# Fitting a minibinder to a carboxymuconolactone decarboxylase-like protein

The starting design was a 70-residue minibinder that sat with its third and fourth helices against a carboxymuconolactone decarboxylase-like domain-containing protein from Pseudonocardiaceae. Every structure here, and every gain, loss or tie, was a computational estimate rather than a measurement.

Target sequence: MADYDRGVELLQRLGGVARPAVLELFEGVGAADFGAEAVAFVYGGVYQRPDLSLRHRQLVTVAALSTLGYAQAQLDFHHTAARNLGCTEQELREAAGTAGEVGALDERSRLLVLVAASTARGGVGPELREHLLRLRDSGGERAAVEVILHTAVYAGFPAALNALAIAREVLRPGG

Starting binder: SLSKEERFLKRSEEEVPKYFEPGKFEKALGKYLKKNNMTASQFLNRYQDQVESDDDYDLEILLRYVEENA

The predicted pose of the binder on its target:
């Protein structure tokens, strides 16, 4: 349960509330044990990995959810969490892929956002490969992999596994 | 006048009171670096986004990770 307690603490921090609504939702459908496992895995596990900062995790979450297009409530939650972590509205509009919104994200953050969006969209292998190569060339290869792992939470393991196969080819430590 | 490595260790020790034992993190870091055949400079470069974050939660995550994987 250490992962659960740690996960609840982070979820409370991101939401600014003592009682996370997601746990009530799982309880309300008779799946409270699944809800506890989900919180432990996502916020007590995935979010506790060190290769990606909490700020970057919110930016890539906004990118993934905006790409999926069907999860407005979750997007609203993470938009608010990102603002509380110091992300600007301009950064979040760029991360969401808003037309004409450019130049707010630094190069590292822009590439991480593009990896998340490409992973969530699927079927854009050449585009994803390009972003991964630029991250590799700038020393960001560990963060790139972490973004793909992070995106599995939102886009599902199949999307993440396809992206990981590309990352294995592009980011291979052959040197 | 402190080097990047000295500043990281100093900040990490100030966050380490959670463990009650002075030097616990530095010992864990040494074991982690040896286990992973990694220099302190390589470690700081790899995790610079976490080390240089204004959010102490990122540092706490990194410190816990090192301890658990030492």
């Amino acid at each position: 349960m250490a992962d659960y307690d740690r996960g609840v603490e982070l979820l409370q921090r991101l939401g600014g509330v003592a009682r996370p609504a997601v746990l009530e939702l799982f309880e309300g459908v008779g799946a409270a044990d699944f809800g506890a496992e989900a919180v432990a895995f996502v916020y007590g596990g995935v979010y506790q990995r060190p290769d990606l900062s909490l700020r970057h995790r919110q930016l890539v979450t906004v990118a993934a959810l905006s790409t999926l297009g069907y999860a407005q409530a979750q997007l609203d939650f993470h938009h608010t969490a990102a603002r509380n972590l110091g992300c600007t509205e301009q950064e979040l509009r760029e991360a969401a892929g808003t037309a004409g919104e450019v130049g707010a994200l630094d190069e590292r953050s822009r590439l991480l956002v593009l990896v998340a969006a490409s992973t969530a969209r699927g079927g854009v292998g050449p585009e994803l490969r390009e972003h991964l190569l630029r991250l590799r060339d700038s020393g960001g290869e560990r963060a790139a992999v972490e973004v793909i792992l992070h995106t599995a939470v939102y886009a599902g393991f199949p999307a993440a596994l396809n992206a990981l196969a590309i990352a294995r080819e592009v980011l291979r430590p052959g040197g | 006048s402190l080097s990047k490595e000295e500043r990281f260790l100093k900040r990490s020790e100030e966050e380490v009171p959670k463990y009650f034992e002075p030097g616990k993190f530095e010992k864990a870091l040494g074991k982690y670096l040896k286990k992973n055949n990694m220099t302190a400079s390589q470690f700081l470069n790899r995790y610079q986004d976490q080390v240089e974050s204004d959010d102490d939660y990122d540092l706490e995550i990194l410190l816990r990770y090192v301890e658990e994987n030492a």

Binder helix 3 lay along the target's Pro50–Asp51 loop and reached target Arg108 and Arg142. Helix 4 met the same loop and the target helix bearing Arg6, Leu10 and Arg13. Each round made swaps in the binder and was compared with the reference, the best design so far.

## Beside the target's proline loop

Round 1 tried p.Asn37Gly/p.Arg46Lys/p.Gln50Val. Binder Asn37 had no steady contact, Arg46 formed a salt bridge with target Asp51, and Gln50 hydrogen-bonded to the backbone of target Pro50. The variant scored about level with the reference, which stayed. Lys46 lost the bridge, while Val50 traded the hydrogen bond for packing against target Pro50 and Leu52. New contacts, binder Asp49 with target His56 and binder Leu62 with target Pro50, may have compensated.

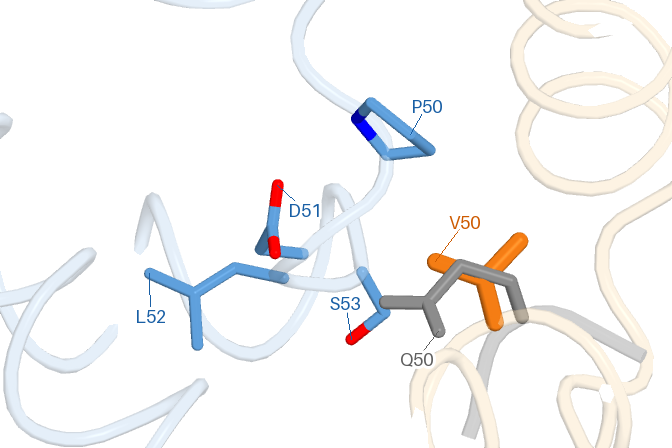
The p.Gln50Val swap beside target Pro50, Asp51, Leu52 and Ser53, with the old side chain gray, the new one orange and target residues blue. Here and below, any dashes link polar atoms that lie close in one sampled model; the text follows the consensus of the predictions, so the two can differ.

Round 2, p.Gln50Asn/p.Asp55Gln, changed that glutamine and the binder aspartate paired with target Arg13. By the model, the result was less likely to bind. It could not be placed reliably, though a shorter amide and a lost negative charge may have weakened both interactions.

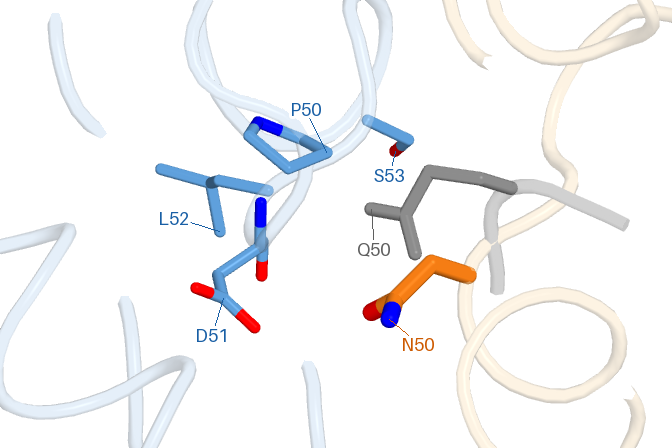
The p.Gln50Asn swap, overlaid on the reference pose near target Pro50 to Ser53.

In round 3, p.Gln50His/p.Ile61Asn replaced the glutamine along with the binder isoleucine resting against target Gln48. This scored far below the reference, and its position was uncertain. A rigid ring may have fitted the loop poorly, or asparagine may have been too polar to stand in for isoleucine.

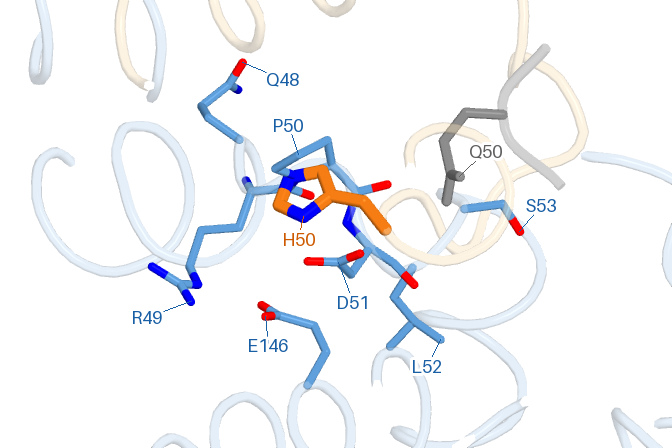
The p.Gln50His swap, overlaid on the reference pose near target Gln48 to Ser53.

Round 4 combined p.Pro22Asp/p.Arg46Asp/p.Ile61Gln. Binder Pro22 lay away from the interface, whereas Arg46 and Ile61 met target Asp51 and Gln48, respectively. The swaps were expected to reduce affinity sharply, and no dependable arrangement emerged. Aspartate could have repelled target Asp51, and position 61 had again lost its hydrocarbon side chain.

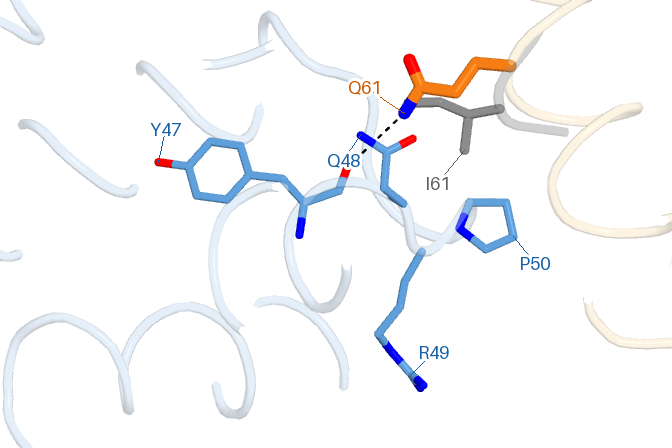
The p.Ile61Gln swap with target Tyr47, Gln48, Arg49 and Pro50.

## The face of helix 4

Round 5 was p.Tyr57Ser/p.Ile61Tyr. Binder Tyr57 had covered target Leu10 and Arg13 and, like Ile61, touched target Gln48. The pair scored below the reference, with its placement unresolved. Serine was probably too small to cover that patch, and tyrosine may have crowded the isoleucine's site.

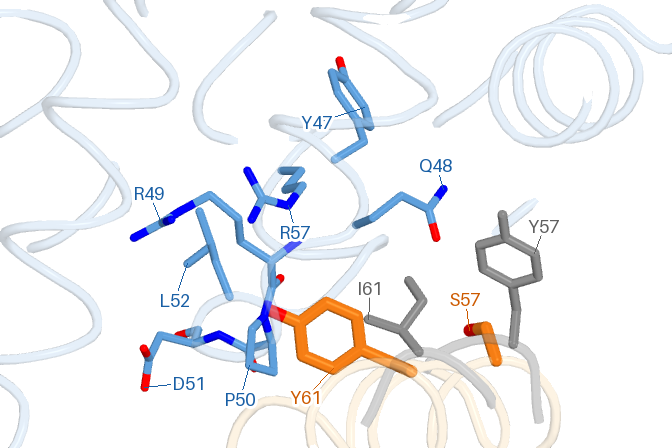
The p.Tyr57Ser/p.Ile61Tyr swaps, overlaid on the reference pose near target Tyr47 to Leu52.

Round 6, p.Tyr57Glu/p.Ile61Asp/p.Tyr65Val, altered the same positions plus the binder tyrosine lying against target Pro50. The model judged it much less likely to bind and could not settle on a pose. Despite the target arginines nearby, acids were apparently poor substitutes for nonpolar surface, although the smaller Val65 could also have contributed.

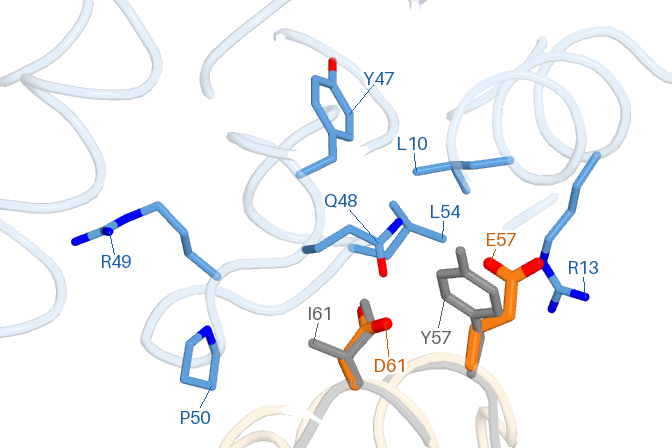
The p.Tyr57Glu/p.Ile61Asp swaps, overlaid on the reference pose near target Leu10, Arg13, Gln48 and Pro50.

## Around target Pro50

Round 7 paired p.Glu13Arg/p.Gln50Thr, changing a binder residue outside the interface and the one bonded to target Pro50's backbone. It scored above the reference and replaced it. Thr50 kept that hydrogen bond, while binder Arg13 made no steady contact. The His56 and Pro50 contacts gained in round 1 reappeared, and binder Tyr57 lost its hydrogen bond to target Gln48. Threonine may have combined valine's compact shape with a useful hydroxyl, but its effect was not isolated.

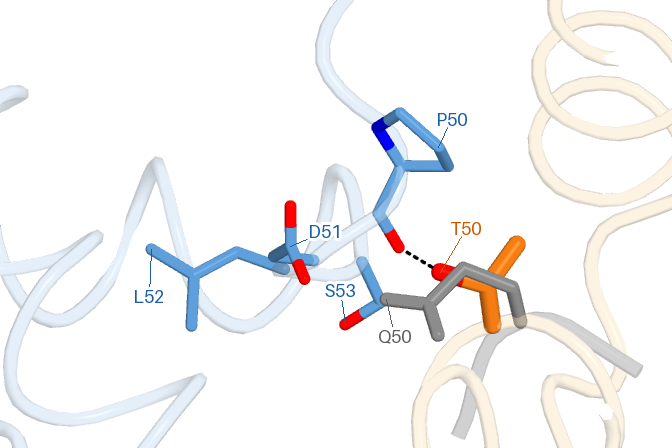
The p.Gln50Thr swap beside target Pro50 to Ser53.

Round 8 introduced p.Leu62Ile/p.Arg64Lys. Binder Leu62 leaned on target Pro50, and Arg64 lay against target Arg6 and hydrogen-bonded to target Gln48. A large drop in affinity was predicted. Neither replacement held a steady contact, and binder Tyr57 and Asp58 lost their packing against target Leu54. Even these conservative swaps changed branching and reach, perhaps enough to loosen helix 4.

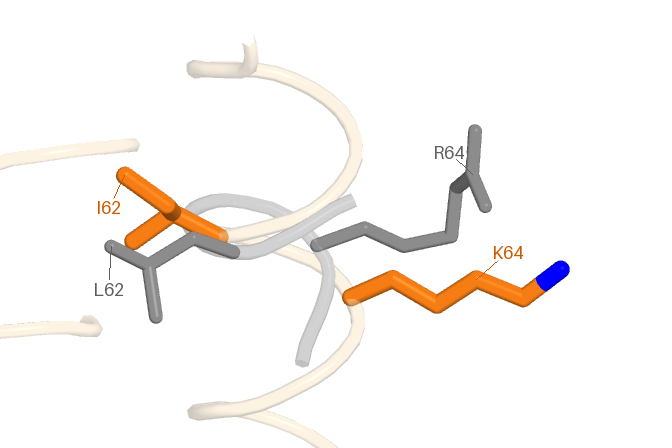
The p.Leu62Ile/p.Arg64Lys swaps, with the old binder overlaid on the new pose and no target residue close enough to draw.

In round 9, p.Gln48Asp/p.Tyr65Lys replaced a binder glutamine that grazed target Arg108 and Gly139, and the tyrosine against target Pro50. The variant was less likely to bind, by the model. It adopted a different pose, with binder Asp48 making no steady contact and Lys65 hydrogen-bonding to the backbone of target Ala104. Losing the ring against proline may have helped dislodge it.

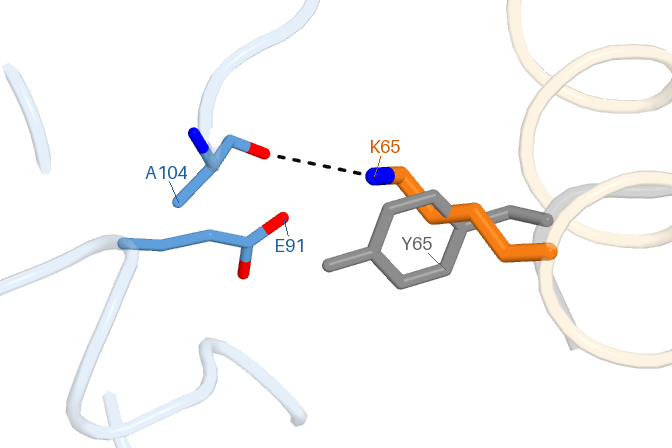
The p.Tyr65Lys swap near target Glu91 and Ala104, with the old binder overlaid on the new pose.

Round 10 tested p.Tyr47Glu/p.Asp49Gln. Binder Tyr47 touched target Pro50 and Asp51, while Asp49 met target His56 and formed a salt bridge with target Arg108. The design fell far below the reference and had no trustworthy placement. The charges plausibly worked against it, since an acid arrived near target Asp51 while another was taken from beside target Arg108.

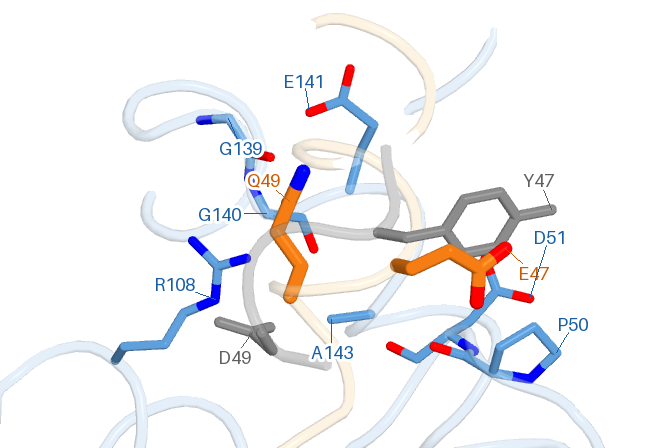
The p.Tyr47Glu/p.Asp49Gln swaps, overlaid on the reference pose near target Pro50, Asp51 and Arg108.

Round 11, p.Leu62Tyr/p.Arg64Trp, put rings where the binder touched target Pro50, Arg6 and Gln48. This was expected to reduce affinity greatly. The model could not seat the binder with confidence, so crowding remained only a possible explanation.

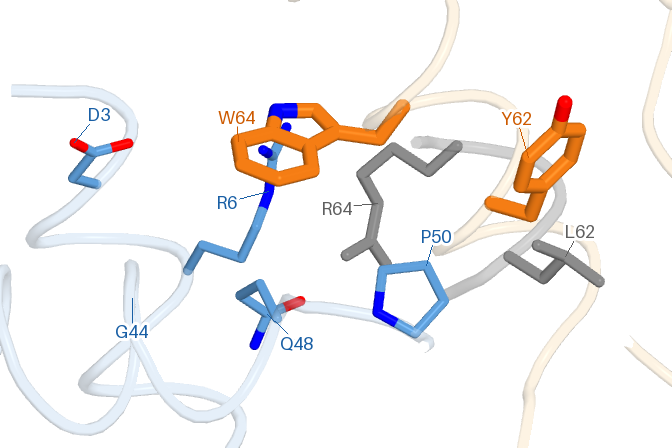
The p.Leu62Tyr/p.Arg64Trp swaps, overlaid on the reference pose near target Arg6, Gln48 and Pro50.

## The outer surface and the loop's flanks

Round 12 made p.Lys31Arg/p.Ser41Glu in binder helices 2 and 3, at positions with no steady target contact. The model rated it more likely to bind, and it became the reference. Neither new side chain engaged the target, so the contacts did not explain the gain.

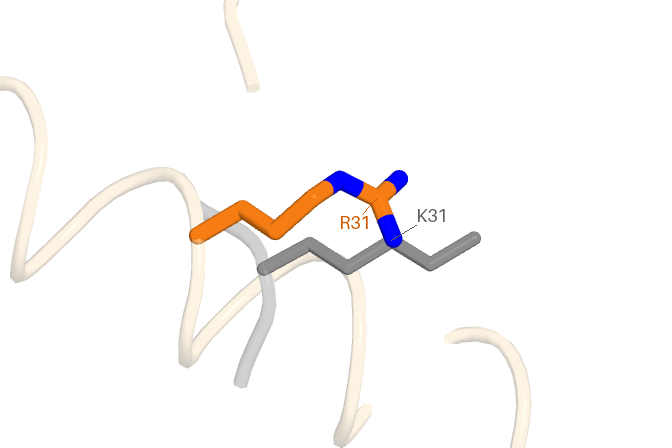
The p.Lys31Arg swap, with no target residue close enough to draw.

Round 13 brought p.Tyr47Val/p.Asp58Glu. Binder Tyr47 lay against target Pro50 and Asp51, and Asp58 touched target Ser53 and hydrogen-bonded to the backbone of target Leu54. The variant scored below the reference. Glu58 added a bond to target Arg55's backbone, but Val47 no longer reached target Asp51 and binder Ile61 slipped off target Pro50. Thinner coverage of the loop may have outweighed the extra bond.

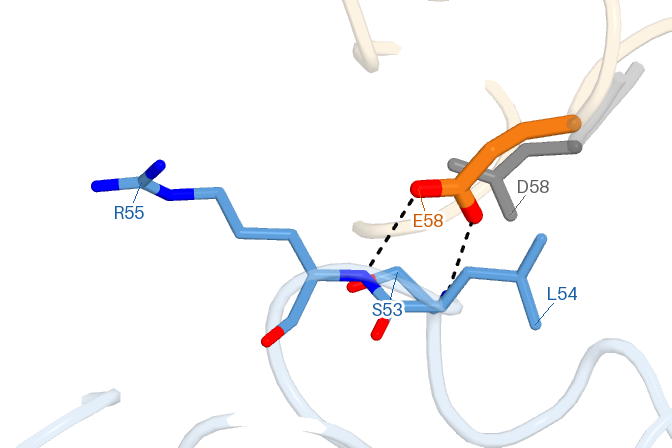
The p.Asp58Glu swap with target Ser53, Leu54 and Arg55.

In round 14, p.Thr50Leu/p.Leu62Ile changed binder residues that hydrogen-bonded to and leaned on target Pro50, respectively. These were expected to reduce affinity. Leu50 touched target Pro50, Leu52 and Ser53 without the hydrogen bond, and Ile62 only brushed the proline. A new salt bridge from binder Asp56 to target Arg13 apparently could not make up for the altered fit.

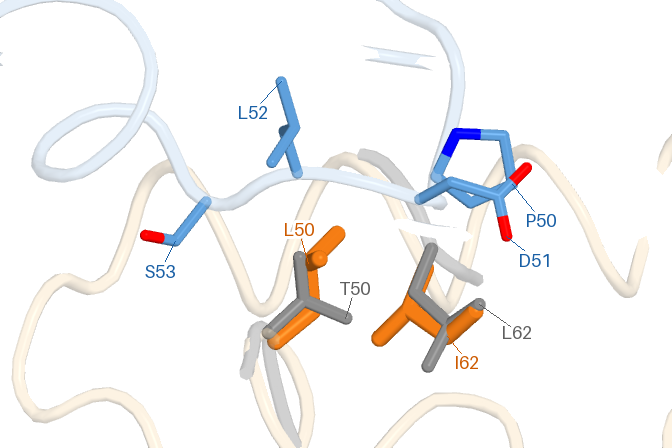
The p.Thr50Leu/p.Leu62Ile swaps around target Pro50 to Ser53.

## Along helices 3 and 4

Round 15 was p.Val16Ala/p.Asp56Pro/p.Glu68Arg. Of these binder residues, only Glu68 held a steady contact, a salt bridge with target Arg6. The combination was expected to enhance affinity and was carried forward. Arg68 paired with target Asp3, and binder Glu60 took over target Arg6. Binder Asp49 and Thr50 gained packing against target Arg108 and Ser53, though binder Arg64 lost its bond to target Gln48. The rearranged charges may have helped, as may proline at the start of helix 4, where it can favor helix formation.

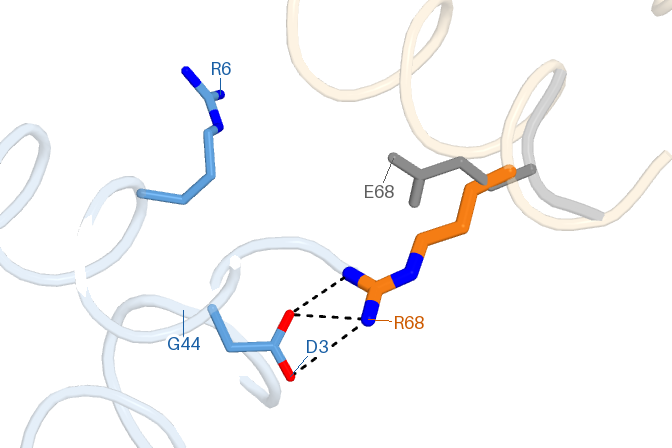
The p.Glu68Arg swap with target Asp3, Arg6 and Gly44.

Round 16 tried p.Thr50Met/p.Tyr57Trp/p.Ile61Trp. Binder Thr50 met target Pro50 and Ser53, Tyr57 covered target Leu10, Arg13 and Leu54, and Ile61 touched target Gln48, Pro50 and Leu54. The design scored well below the reference. Trp57 reached farther, to target Leu14 and Leu85, but Trp61 left target Pro50 and Met50 lacked the backbone bond. Packing against target Arg108 was also lost, suggesting that the added bulk shifted the binder.

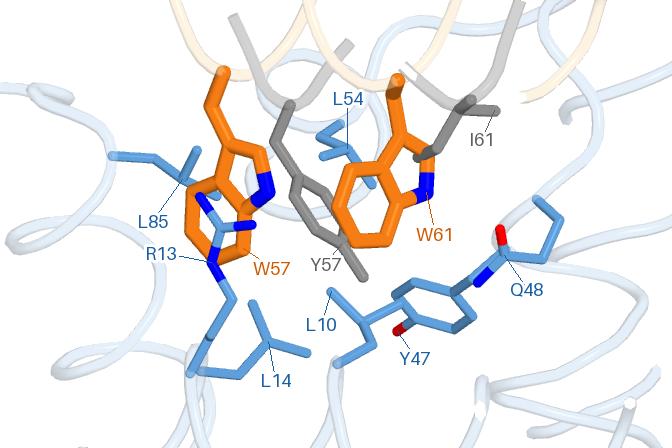
The p.Tyr57Trp/p.Ile61Trp swaps among target Leu10, Arg13, Leu14, Gln48, Leu54 and Leu85.

Round 17, p.Thr50Trp/p.Arg64Leu, replaced the binder threonine bonded to target Pro50 and the arginine alongside target Arg6. By the model, binding became far less likely, and the pose was uncertain. Tryptophan may have been too large for the loop, and leucine lacked arginine's reach.

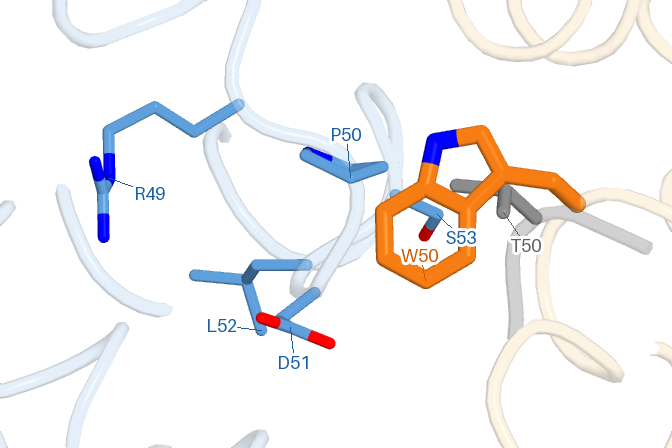
The p.Thr50Trp swap beside target Arg49 to Ser53.

Round 18 used p.Arg46Leu/p.Asp49Asn at the binder residues forming salt bridges with target Asp51 and Arg108. It scored far below the reference. Leu46 still touched target Arg142 and Asn49 still touched target His56, but both bridges vanished and binder Thr50 lost its packing against the loop. Since round 1 had tolerated losing the Asp51 bridge, the Arg108 bridge or the positive charge at binder position 46 may have mattered more.

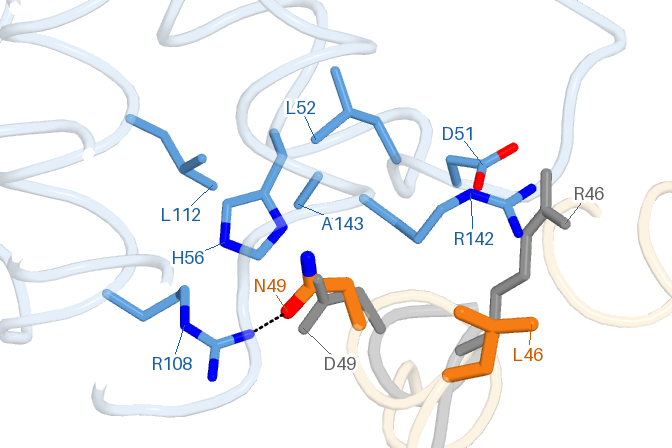
The p.Arg46Leu/p.Asp49Asn swaps near target Asp51, His56, Arg108 and Arg142.

## The assembled interface

The best design came from round 15 and carried p.Glu13Arg/p.Val16Ala/p.Lys31Arg/p.Ser41Glu/p.Gln50Thr/p.Asp56Pro/p.Glu68Arg. It scored far above the start, with a confidently predicted interface.

Final binder: SLSKEERFLKRSREEAPKYFEPGKFEKALGRYLKKNNMTAEQFLNRYQDTVESDDPYDLEILLRYVERNA

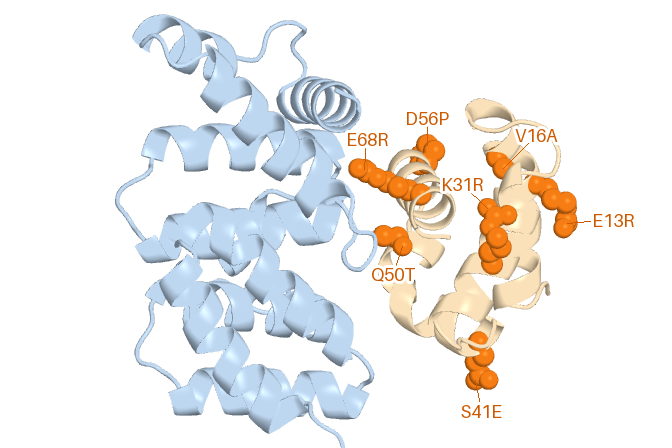
The final complex, with the target pale blue, the binder pale orange and side chains differing from the start as orange spheres.

Because swaps always came in groups, single-position preferences remained inferences. The predictions favored surrounding target Pro50 with binder Tyr47, Ile61, Leu62 and Tyr65, aromatic rings at 47 and 65 and medium-sized aliphatic side chains at 61 and 62. Binder position 50 did best with compact threonine bonding to the proline's backbone. Binder Tyr57 covered target Leu10 and Arg13, with Asp58 holding the backbone of target Leu54.

Around that core, the predictions favored a positive residue at binder position 46 near target Asp51, and binder Asp49, Glu60 and Arg68 opposite target Arg108, Arg6 and Asp3, respectively. Arginine at binder position 64 fared best despite its like-charged neighbor. They disfavored polar or aromatic replacements for binder Ile61, isoleucine or tyrosine at 62, large hydrophobic side chains at 50, and neutralizing Asp49. Extra contacts at the edges did not rescue designs that gave up their modelled fit around the proline loop.